# Editing a minibinder against a MarR family regulator

The binder covers a helical surface on its target, a MarR family transcriptional regulator. Most of that surface is a stretch of helix where polar side chains give way to small alanines and glycine, and a neighbouring patch adds aromatic and acidic groups. Every structure here is a model, and every statement about binding comes from calculation, not experiment.

Target sequence: MTNPAPPSTPGFGTRLRRLIDRLDRDVQTLYREAGVRFEPRWYAVFVSLRDHGPATVGELAQRLDVTHAAVSQVRAALLSAGLIETRPDPRDGRRHTLVLSPEGEATAQRLQPLWDAINAATAGILASEAPGLLQGLDDLAAALDRQPLKTRVASLL

Starting binder, 93 residues: SRVKFTFDEKINLRSIARVLRAKAKLGKLEAKIVSGLLLGAETILKSVKSKKAEKVVAEIEKLRDALAKNPNEDKKIVAAAIEKISSGIEKLL

Predicted structure:
């Protein structure tokens, strides 16, 4: 199967990656200008812990619908930055619960107005410029849930 | 039957409500900025089927229409509408 688009038209995956990279660079600039050491990829894990309470890596992966490996990478970065701590579960010493540190709590309070502005601006752009985009992404995700890309590709081979 | 907001929808609605209130408190109620925030909230709120959400959407549409007709609307009137809308959003969450 050949790519139907000419080389001058980036494919679906390339467009998504390019857009994510652009948004992340803009958000990183906002963190740098605010004088706060924070990364766009930390947000979901960090805010989940702040808003929904302490959790294991597995619980975060389930809450956020991401892989354990993805959560574990963010965990390591947040620990290194001093923004979270681990606590052993008293009833199962092999389980470790992640919580915001006191520095993490202070950072969340400091960043909340910036996060609110970013979230509101993004919602506004989507509403005015791309009102069908989120529905399209949800439809694609649902289709992949019903039949994974792997299976769909295998049918064509 | 009631449709719940996703995690991201709740975050975005809460963020919009906070930004609107902050702007009202500071008297920074530029019609273009307020209308954009309101459109963002309206779009999310229209995705659910709830009479409470419809009531908030109606208040948003009313303010958006007013600002479209008079971008220099009385700031006290705009601030009061914002408080009603933000409170309505928070009660849905």
């Amino acid at each position: 199967m050949t790519n139907p688009a000419p080389p001058s038209t980036p494919g679906f995956g390339t467009r998504l990656r390019r857009l994510i990279d652009r948004l992340d660079r803009d958000v990183q600039t906002l963190y740098r200008e605010a004088g706060v050491r924070f990364e766009p990829r930390w947000y979901a894990v960090f805010v989940s812990l702040r808003d929904h309470g302490p959790a294991t890596v597995g619980e975060l992966a389930q809450r956020l619908d991401v892989t354990h490996a993805a959560v574990s990478q963010v965990r390591a970065a947040l620990l290194s930055a001093g923004l979270i701590e681990t606590r052993p579960d008293p009833r199962d010493g092999r389980r470790h619960t992640l919580v915001l540190s006191p520095e993490g709590e202070a950072t969340a309070q400091r960043l909340q107005p910036l996060w609110d502005a970013i979230n509101a601006a993004t919602a506004g752009i989507l509403a005015s410029e791309a009102p069908g985009l989120l529905q399209g992404l949800d439809d694609l995700a649902a289709a992949l849930d019903r039949q994974p890309l792997k299976t769909r590709v295998a049918s064509l081979l | 039957s009631r449709v719940k907001f996703t995690f991201d929808e709740k975050i975005n609605l809460r963020s919009i409500a906070r930004v609107l209130r902050a702007k009202a408190k500071l008297g920074k109620l530029e019609a273009k900025i307020v209308s954009g925030l309101l459109l963002g909230a309206e779009t999310i709120l229209k995705s659910v089927k709830s009479k409470k959400a419809e009531k908030v959407v109606a208040e948003i549409e009313k303010l958006r229409d007013a600002l479209a007709k008079n971008p220099n609307e009385d700031k006290k009137i705009v601030a009061a509408a914002i408080e009603k809308i933000s409170s309505g959003i928070e009660k849905l969450l």

In the starting model, the binder's helix 1 makes most of the contacts. Its S15 hydrogen bonds to target D116 and N119, while its R18 forms a salt bridge with D116 and leans against Q112. Binder V19 rests on target D116, I16 on A120, and F7 on H52. From helix 2, binder L39 meets target A127 and S128, and binder T43 meets A127.

All edits are to the binder. Each mutant is built from and compared with the baseline, meaning the best design up to that point.

## Mutant 1: F7E and I11Q

With F7E and I11Q, predicted binding is essentially unchanged. Both edits put polar groups on helix 1. The F7 ring lies against target H52, whereas glutamate finds no lasting partner. I11 only grazes target Y43, V47 and N119, and glutamine extends that light contact to R50 and D51. The phenylalanine contact may be worth little, or the edits may offset each other. The starting design remains the baseline.

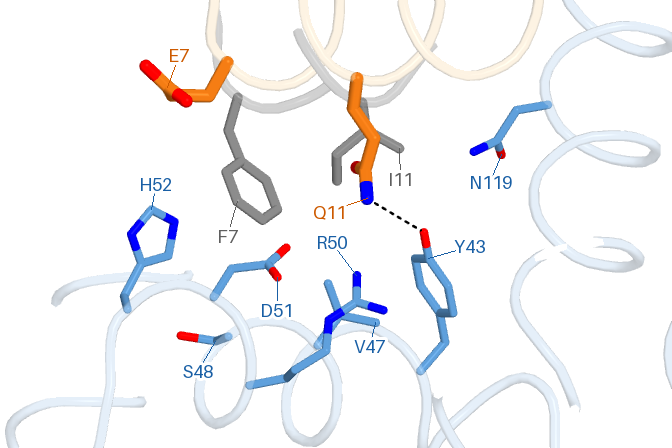
F7E and I11Q near target Y43, V47, D51 and H52, with old side chains in gray, new ones in orange and target residues in blue. Only one of the repeated predictions is pictured each time, with dashes for its possible hydrogen bonds; the text goes by what most predictions agree on, which may be fewer bonds.

## Mutant 2: S15G and R18K

Predicted binding is sharply reduced by S15G with R18K. The mutant has no reliable modelled placement, so only the old contacts can guide us. Glycine removes the hydroxyl that bonds to target D116 and N119, and it tends to destabilize helices. Lysine keeps the charge of R18 but lacks its broad guanidinium group. Either edit could weaken the grip around D116, and neither is kept.

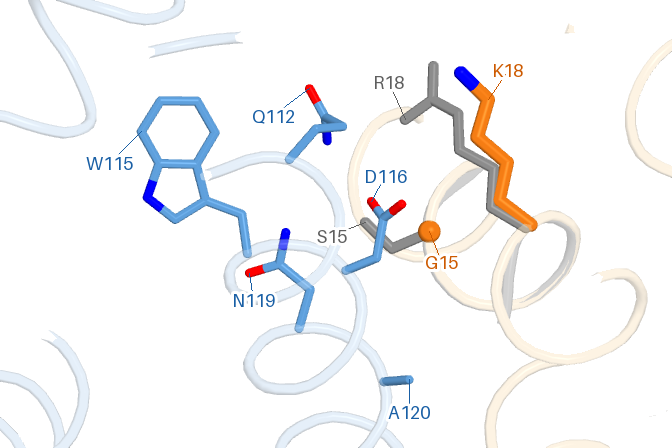
S15G and R18K laid onto the baseline pose, beside target Q112, D116 and N119.

## Mutant 3: V19Q and G36K

V19Q plus G36K leaves predicted binding greatly reduced, again without a trustworthy pose. In the baseline, V19 on helix 1 sits against target D116, and G36 on helix 2 skims target G124. Longer polar side chains might crowd either spot, but the pair cannot show which is responsible. Both are dropped.

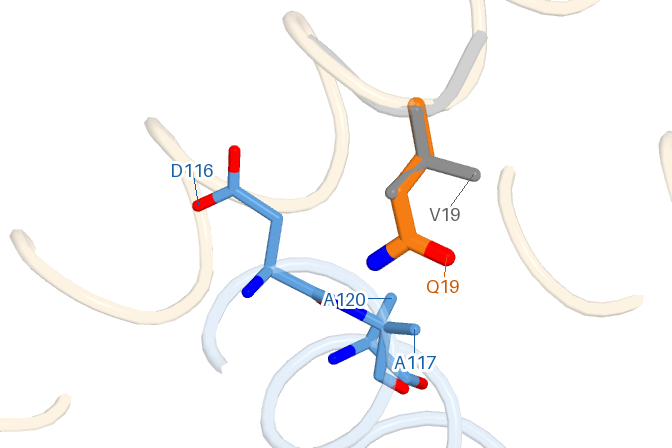
V19Q laid onto the baseline pose, near target D116, A117 and A120.

## Mutant 4: N12M

For N12M alone, predicted binding is improved. The original asparagine on helix 1 hardly reaches target N119, while methionine settles against target A123. A flexible, nonpolar side chain suits an alanine's exposed methyl group, so added hydrophobic contact is the likely explanation. M12 enters the baseline.

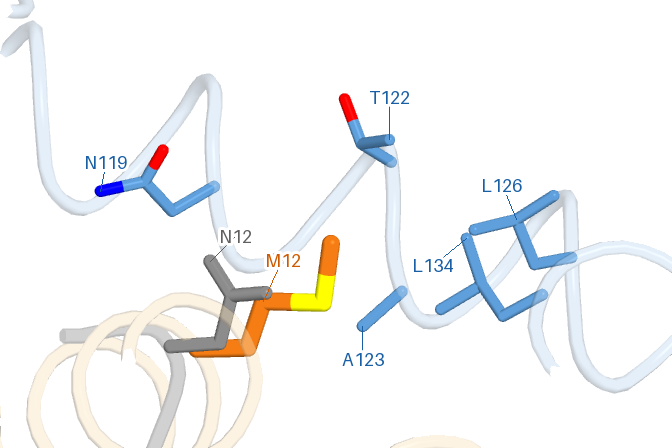
N12M among target N119, T122, A123, L126 and L134.

## Mutant 5: I11S and M12N

Combining I11S with M12N gives strongly reduced predicted binding. Serine trades isoleucine's faint contacts with target Y43 and N119 for a hydrogen bond to Y43. Asparagine gives up A123 and returns to brushing N119. Undoing the previous edit presumably explains some of the loss, though I11S may contribute too. The new hydrogen bond does not rescue the pair, and the baseline stands.

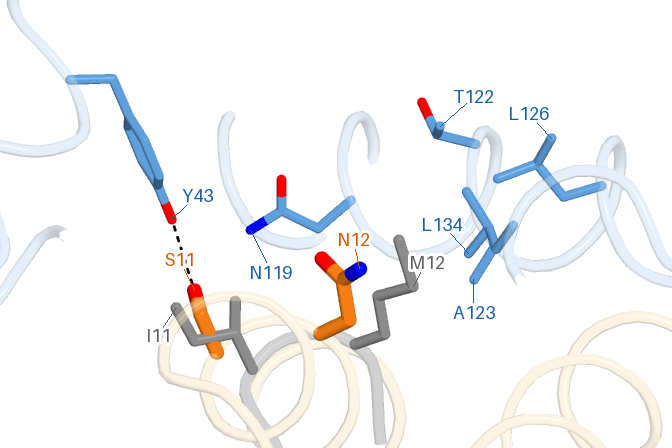
I11S and M12N, shown with target Y43, N119 and A123.

## Mutant 6: M12E and R18I

Predicted binding is heavily reduced with M12E and R18I, and no dependable pose emerges. Glutamate puts a charge where methionine covers the nonpolar target A123. Isoleucine removes the positive charge that pairs with target D116. Both are plausible mismatches, with unknown shares in the result, and both are discarded.

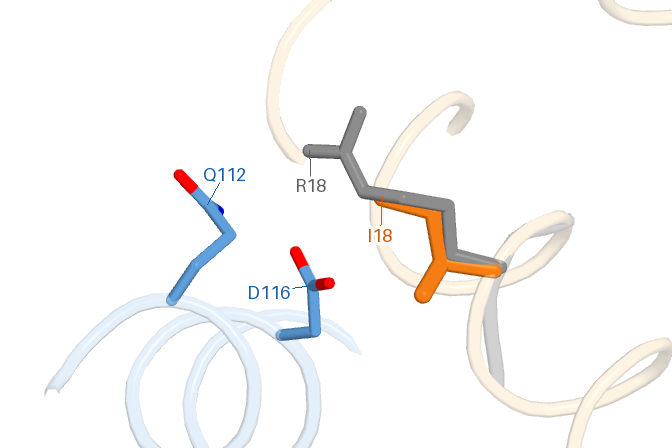
R18I laid onto the baseline pose, next to target Q112 and D116.

## Mutant 7: F7W and R18K

F7W together with R18K yields reduced predicted binding. Tryptophan still lies against target H52, and lysine preserves both the contact and the salt bridge with target D116. Binder V19 and L37 even gain contact with target A120. These contacts don't explain the decline, and the baseline is retained.

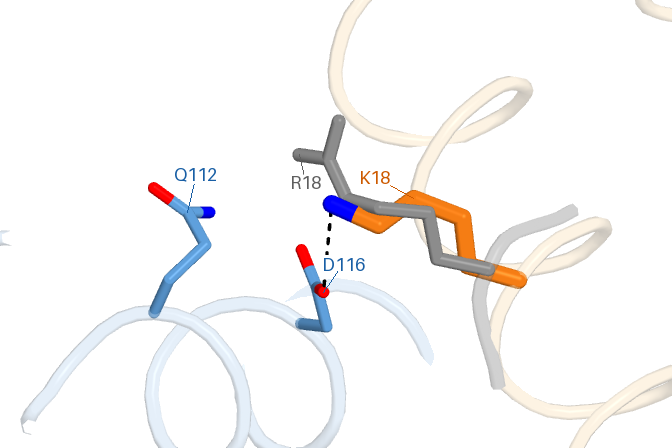
R18K beside target Q112 and D116.

## Mutant 8: M12L and S15A

With M12L and S15A, predicted binding is reduced. Leucine keeps the contact with target A123 and adds N119, while binder V19 and L37 close in on target A120. Alanine still touches target D116, but it cannot make serine's hydrogen bonds to D116 and N119. Their loss is the more obvious suspect, although the leucine is never tested alone. Neither edit goes forward.

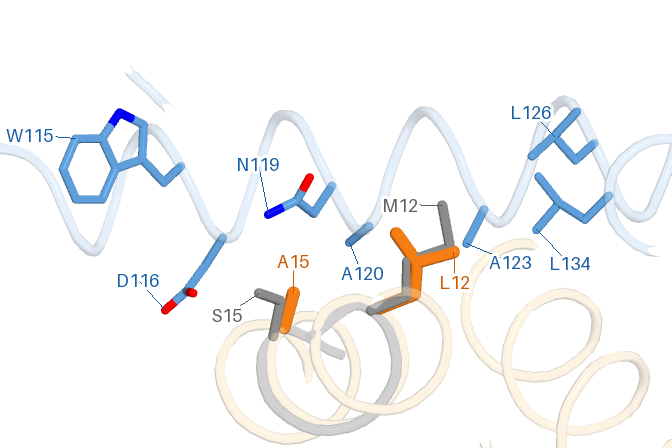
M12L and S15A along target D116, N119, A120 and A123.

## Mutant 9: R18K and I44L

The pairing of R18K and I44L shows reduced predicted binding. Lysine again holds the salt bridge to target D116. On helix 2, leucine grazes target A123 as isoleucine does, and also brushes L134, while binder V19 gains target A120. The contacts offer no clear cause. Every mutant containing R18K has fared worse, which hints that arginine's shape matters as well as its charge, but each carries another edit. The baseline stays put.

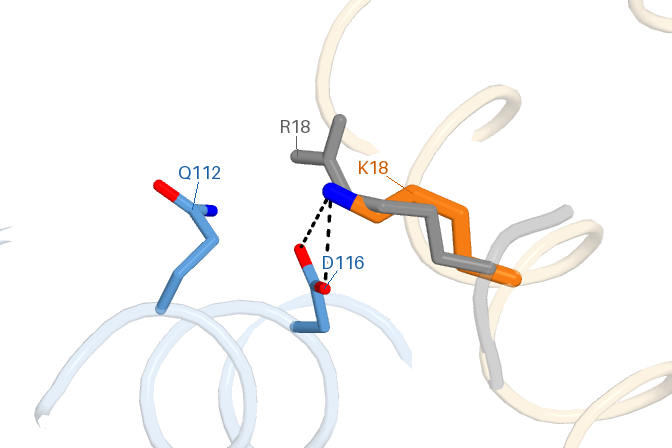
R18K with target Q112 and D116 alongside.

## Mutant 10: G36N and L37I

Predicted binding is improved when G36N and L37I go into helix 2. Where glycine only skims target G124, asparagine rests against it and hydrogen bonds to its backbone and to target S128. A target glycine leaves the backbone accessible, which suits a short amide side chain. Position 37 touches target A120 only lightly, before and after. On helix 1, M12 gains contact with target N119, and V19 with A120.

N36 looks like the main contributor, but no mutant separates it from I37. Both join the baseline.

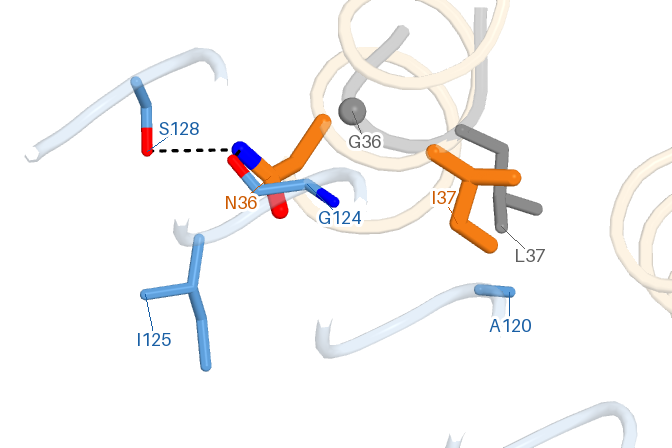
G36N and L37I facing target A120, G124, I125 and S128.

## Mutant 11: K4N

K4N leaves predicted binding about the same. This loop position has no persistent target contact as either lysine or asparagine, so removing its charge probably matters little to the interface. The baseline keeps K4.

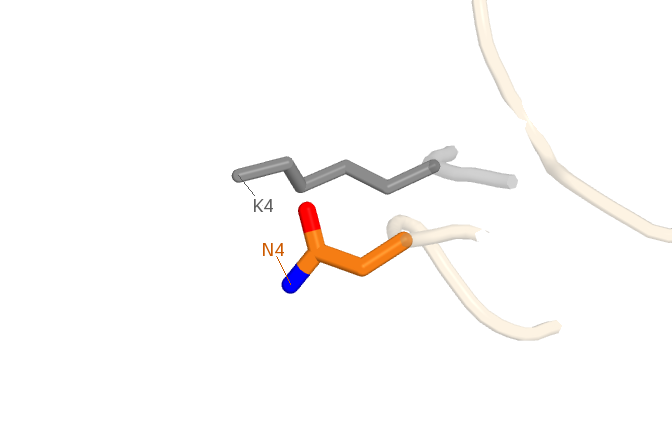
K4N, with no target residue near enough to draw.

## Mutant 12: E61Q

After E61Q, predicted binding is effectively unchanged. The residue sits on helix 3, and neither the acid nor its neutral amide engages the target. The edit is not adopted.

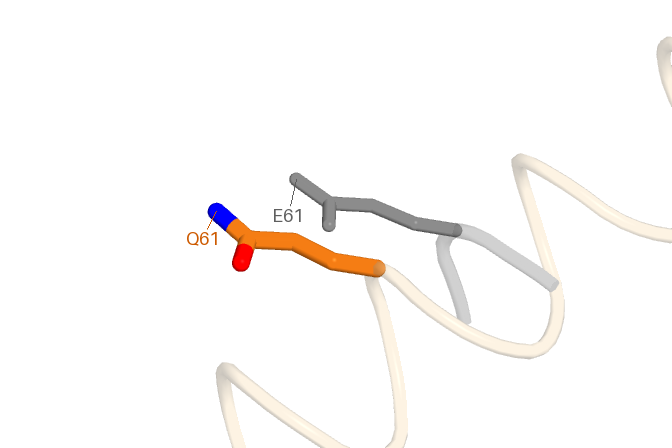
E61Q, with no target residue in drawing range.

## Mutant 13: F7Y and A22M

F7Y with A22M brings improved predicted binding. Tyrosine keeps the ring against target H52, and its hydroxyl adds a hydrogen bond to target D51, whose carboxylate is a natural acceptor. Position 22, further along helix 1, makes no stable target contact as alanine or methionine. The tyrosine is therefore the likelier source of the gain, though an indirect effect of M22 cannot be excluded. Both are carried forward.

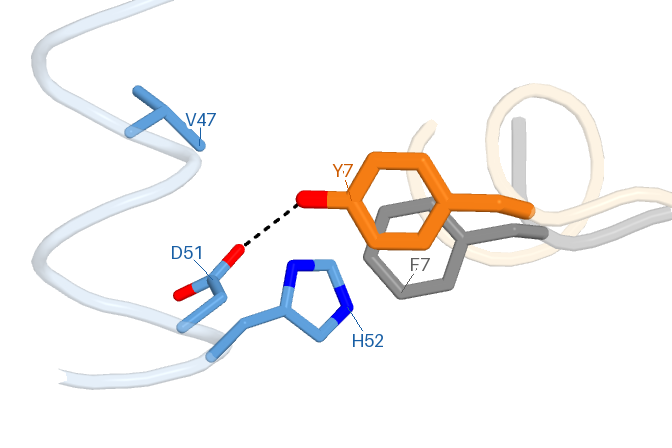
F7Y next to target V47, D51 and H52.

## Mutant 14: E59D and E61Q

Predicted binding holds steady with E59D and E61Q. One edit shortens an acidic side chain and the other neutralizes one, both at helix 3 positions without lasting target contact before or after. The baseline is left as it is.

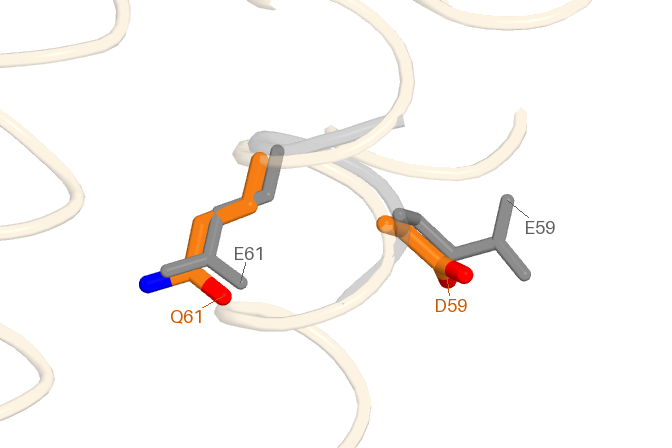
E59D and E61Q, with no target residue close enough to show.

## Mutant 15: K52E

With K52E, predicted binding shows no real change. Binder position 52, also on helix 3, has no regular target partner with either charge, which probably explains why the reversal is tolerated. K52 stays.

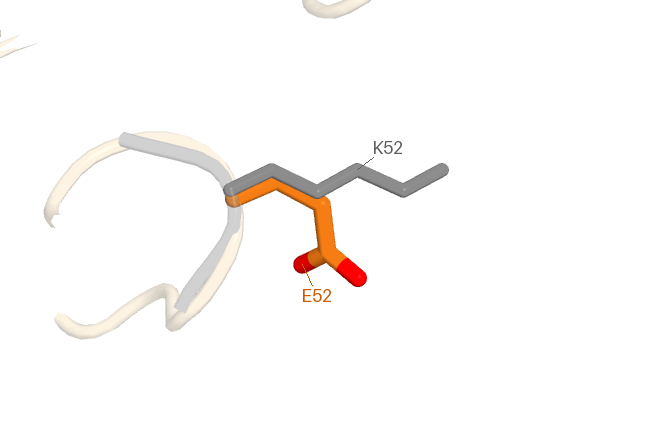
K52E, with no target residue nearby to draw.

## Mutant 16: G40A

G40A by itself leaves predicted binding drastically reduced. The glycine on helix 2 lies in light contact with target A123, G124 and A127. Alanine presses against A123, but binder M12 loses its contacts with target N119 and A123, and Y7 loses its hydrogen bond to D51. The added methyl group apparently acts as a wedge, shifting helix 1 away from its partners. Alanine usually stabilizes a helix, yet here there seems to be no room for it. G40 is retained.

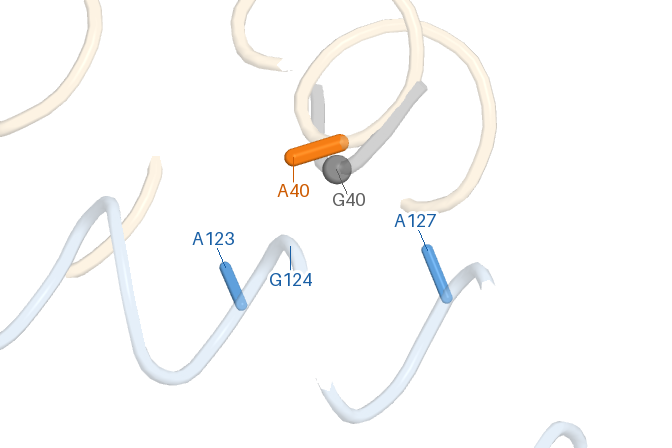
G40A opposite target A123, G124 and A127.

## Mutant 17: Y7V and I37R

For Y7V with I37R, predicted binding is severely reduced, and the complex cannot be modelled with confidence. Valine has neither the ring that meets target H52 nor the hydroxyl that bonds to D51. I37 has no steady target contact in this baseline, but a long, charged arginine could disturb its surroundings. Since mutant 1 tolerates losing the ring at position 7, it would be hasty to blame valine alone. Both edits are dropped.

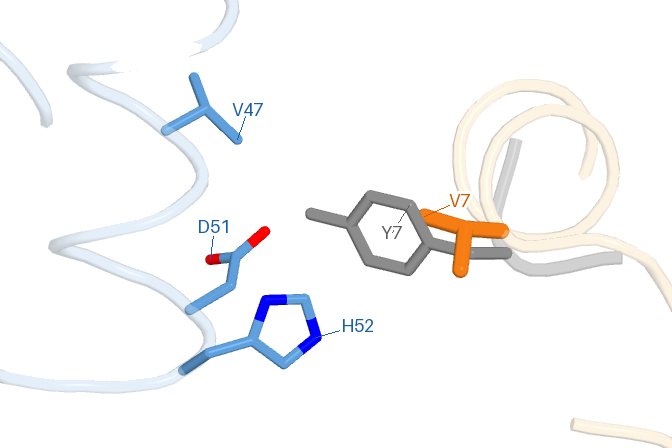
Y7V laid onto the baseline pose, near target V47, D51 and H52.

## The resulting design

The best design is mutant 13, which differs from the start by F7Y, N12M, A22M, G36N and L37I. Its predicted binding is greatly improved over the starting binder, and its interface is modelled with confidence.

Final sequence: SRVKFTYDEKIMLRSIARVLRMKAKLGKLEAKIVSNILLGAETILKSVKSKKAEKVVAEIEKLRDALAKNPNEDKKIVAAAIEKISSGIEKLL

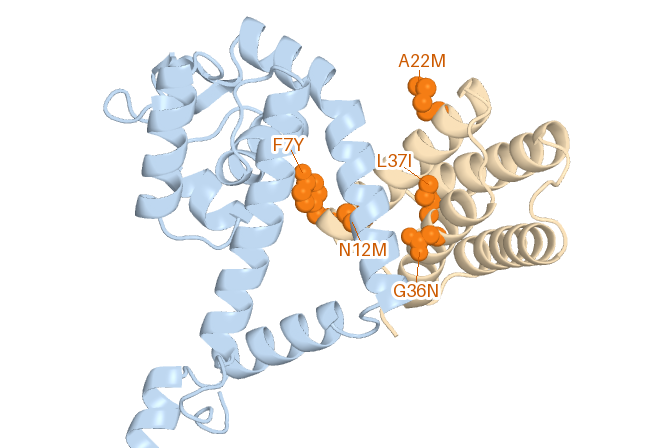
The whole final complex, with the target in pale blue, the binder in pale orange and side chains that differ from the start as orange spheres.

## What this target wants from a binder

The predictions favor a polar anchor on helix 1, with binder S15 hydrogen bonding to target D116 and N119, and R18 forming a salt bridge to D116 while touching Q112. Every mutant altering either residue does worse, though always with a second edit present. Around that anchor, they favor nonpolar side chains: M12 against target N119 and A123, I16 against A120, and V19 against D116 and A120. Methionine at 12 is the one gain traced to a single edit. At position 7, tyrosine appears to suit both target H52 and D51.

On helix 2, the models favor glycine at 40, asparagine at 36 against target G124, and the original L39 against A127 and S128. The hydrogen bonds seen when N36 is introduced do not show up in the final model, so its close fit is the safer lesson.

The predictions argue against adding bulk at 40, putting polar residues at 12, or disturbing the S15 and R18 anchor. They also suggest caution with long charged residues at 36 and 37, and with glutamine at 19. The loop and helix 3 edits tried make no appreciable difference. Finally, a new contact is no guarantee of progress, since several mutants gain one while their predicted binding falls.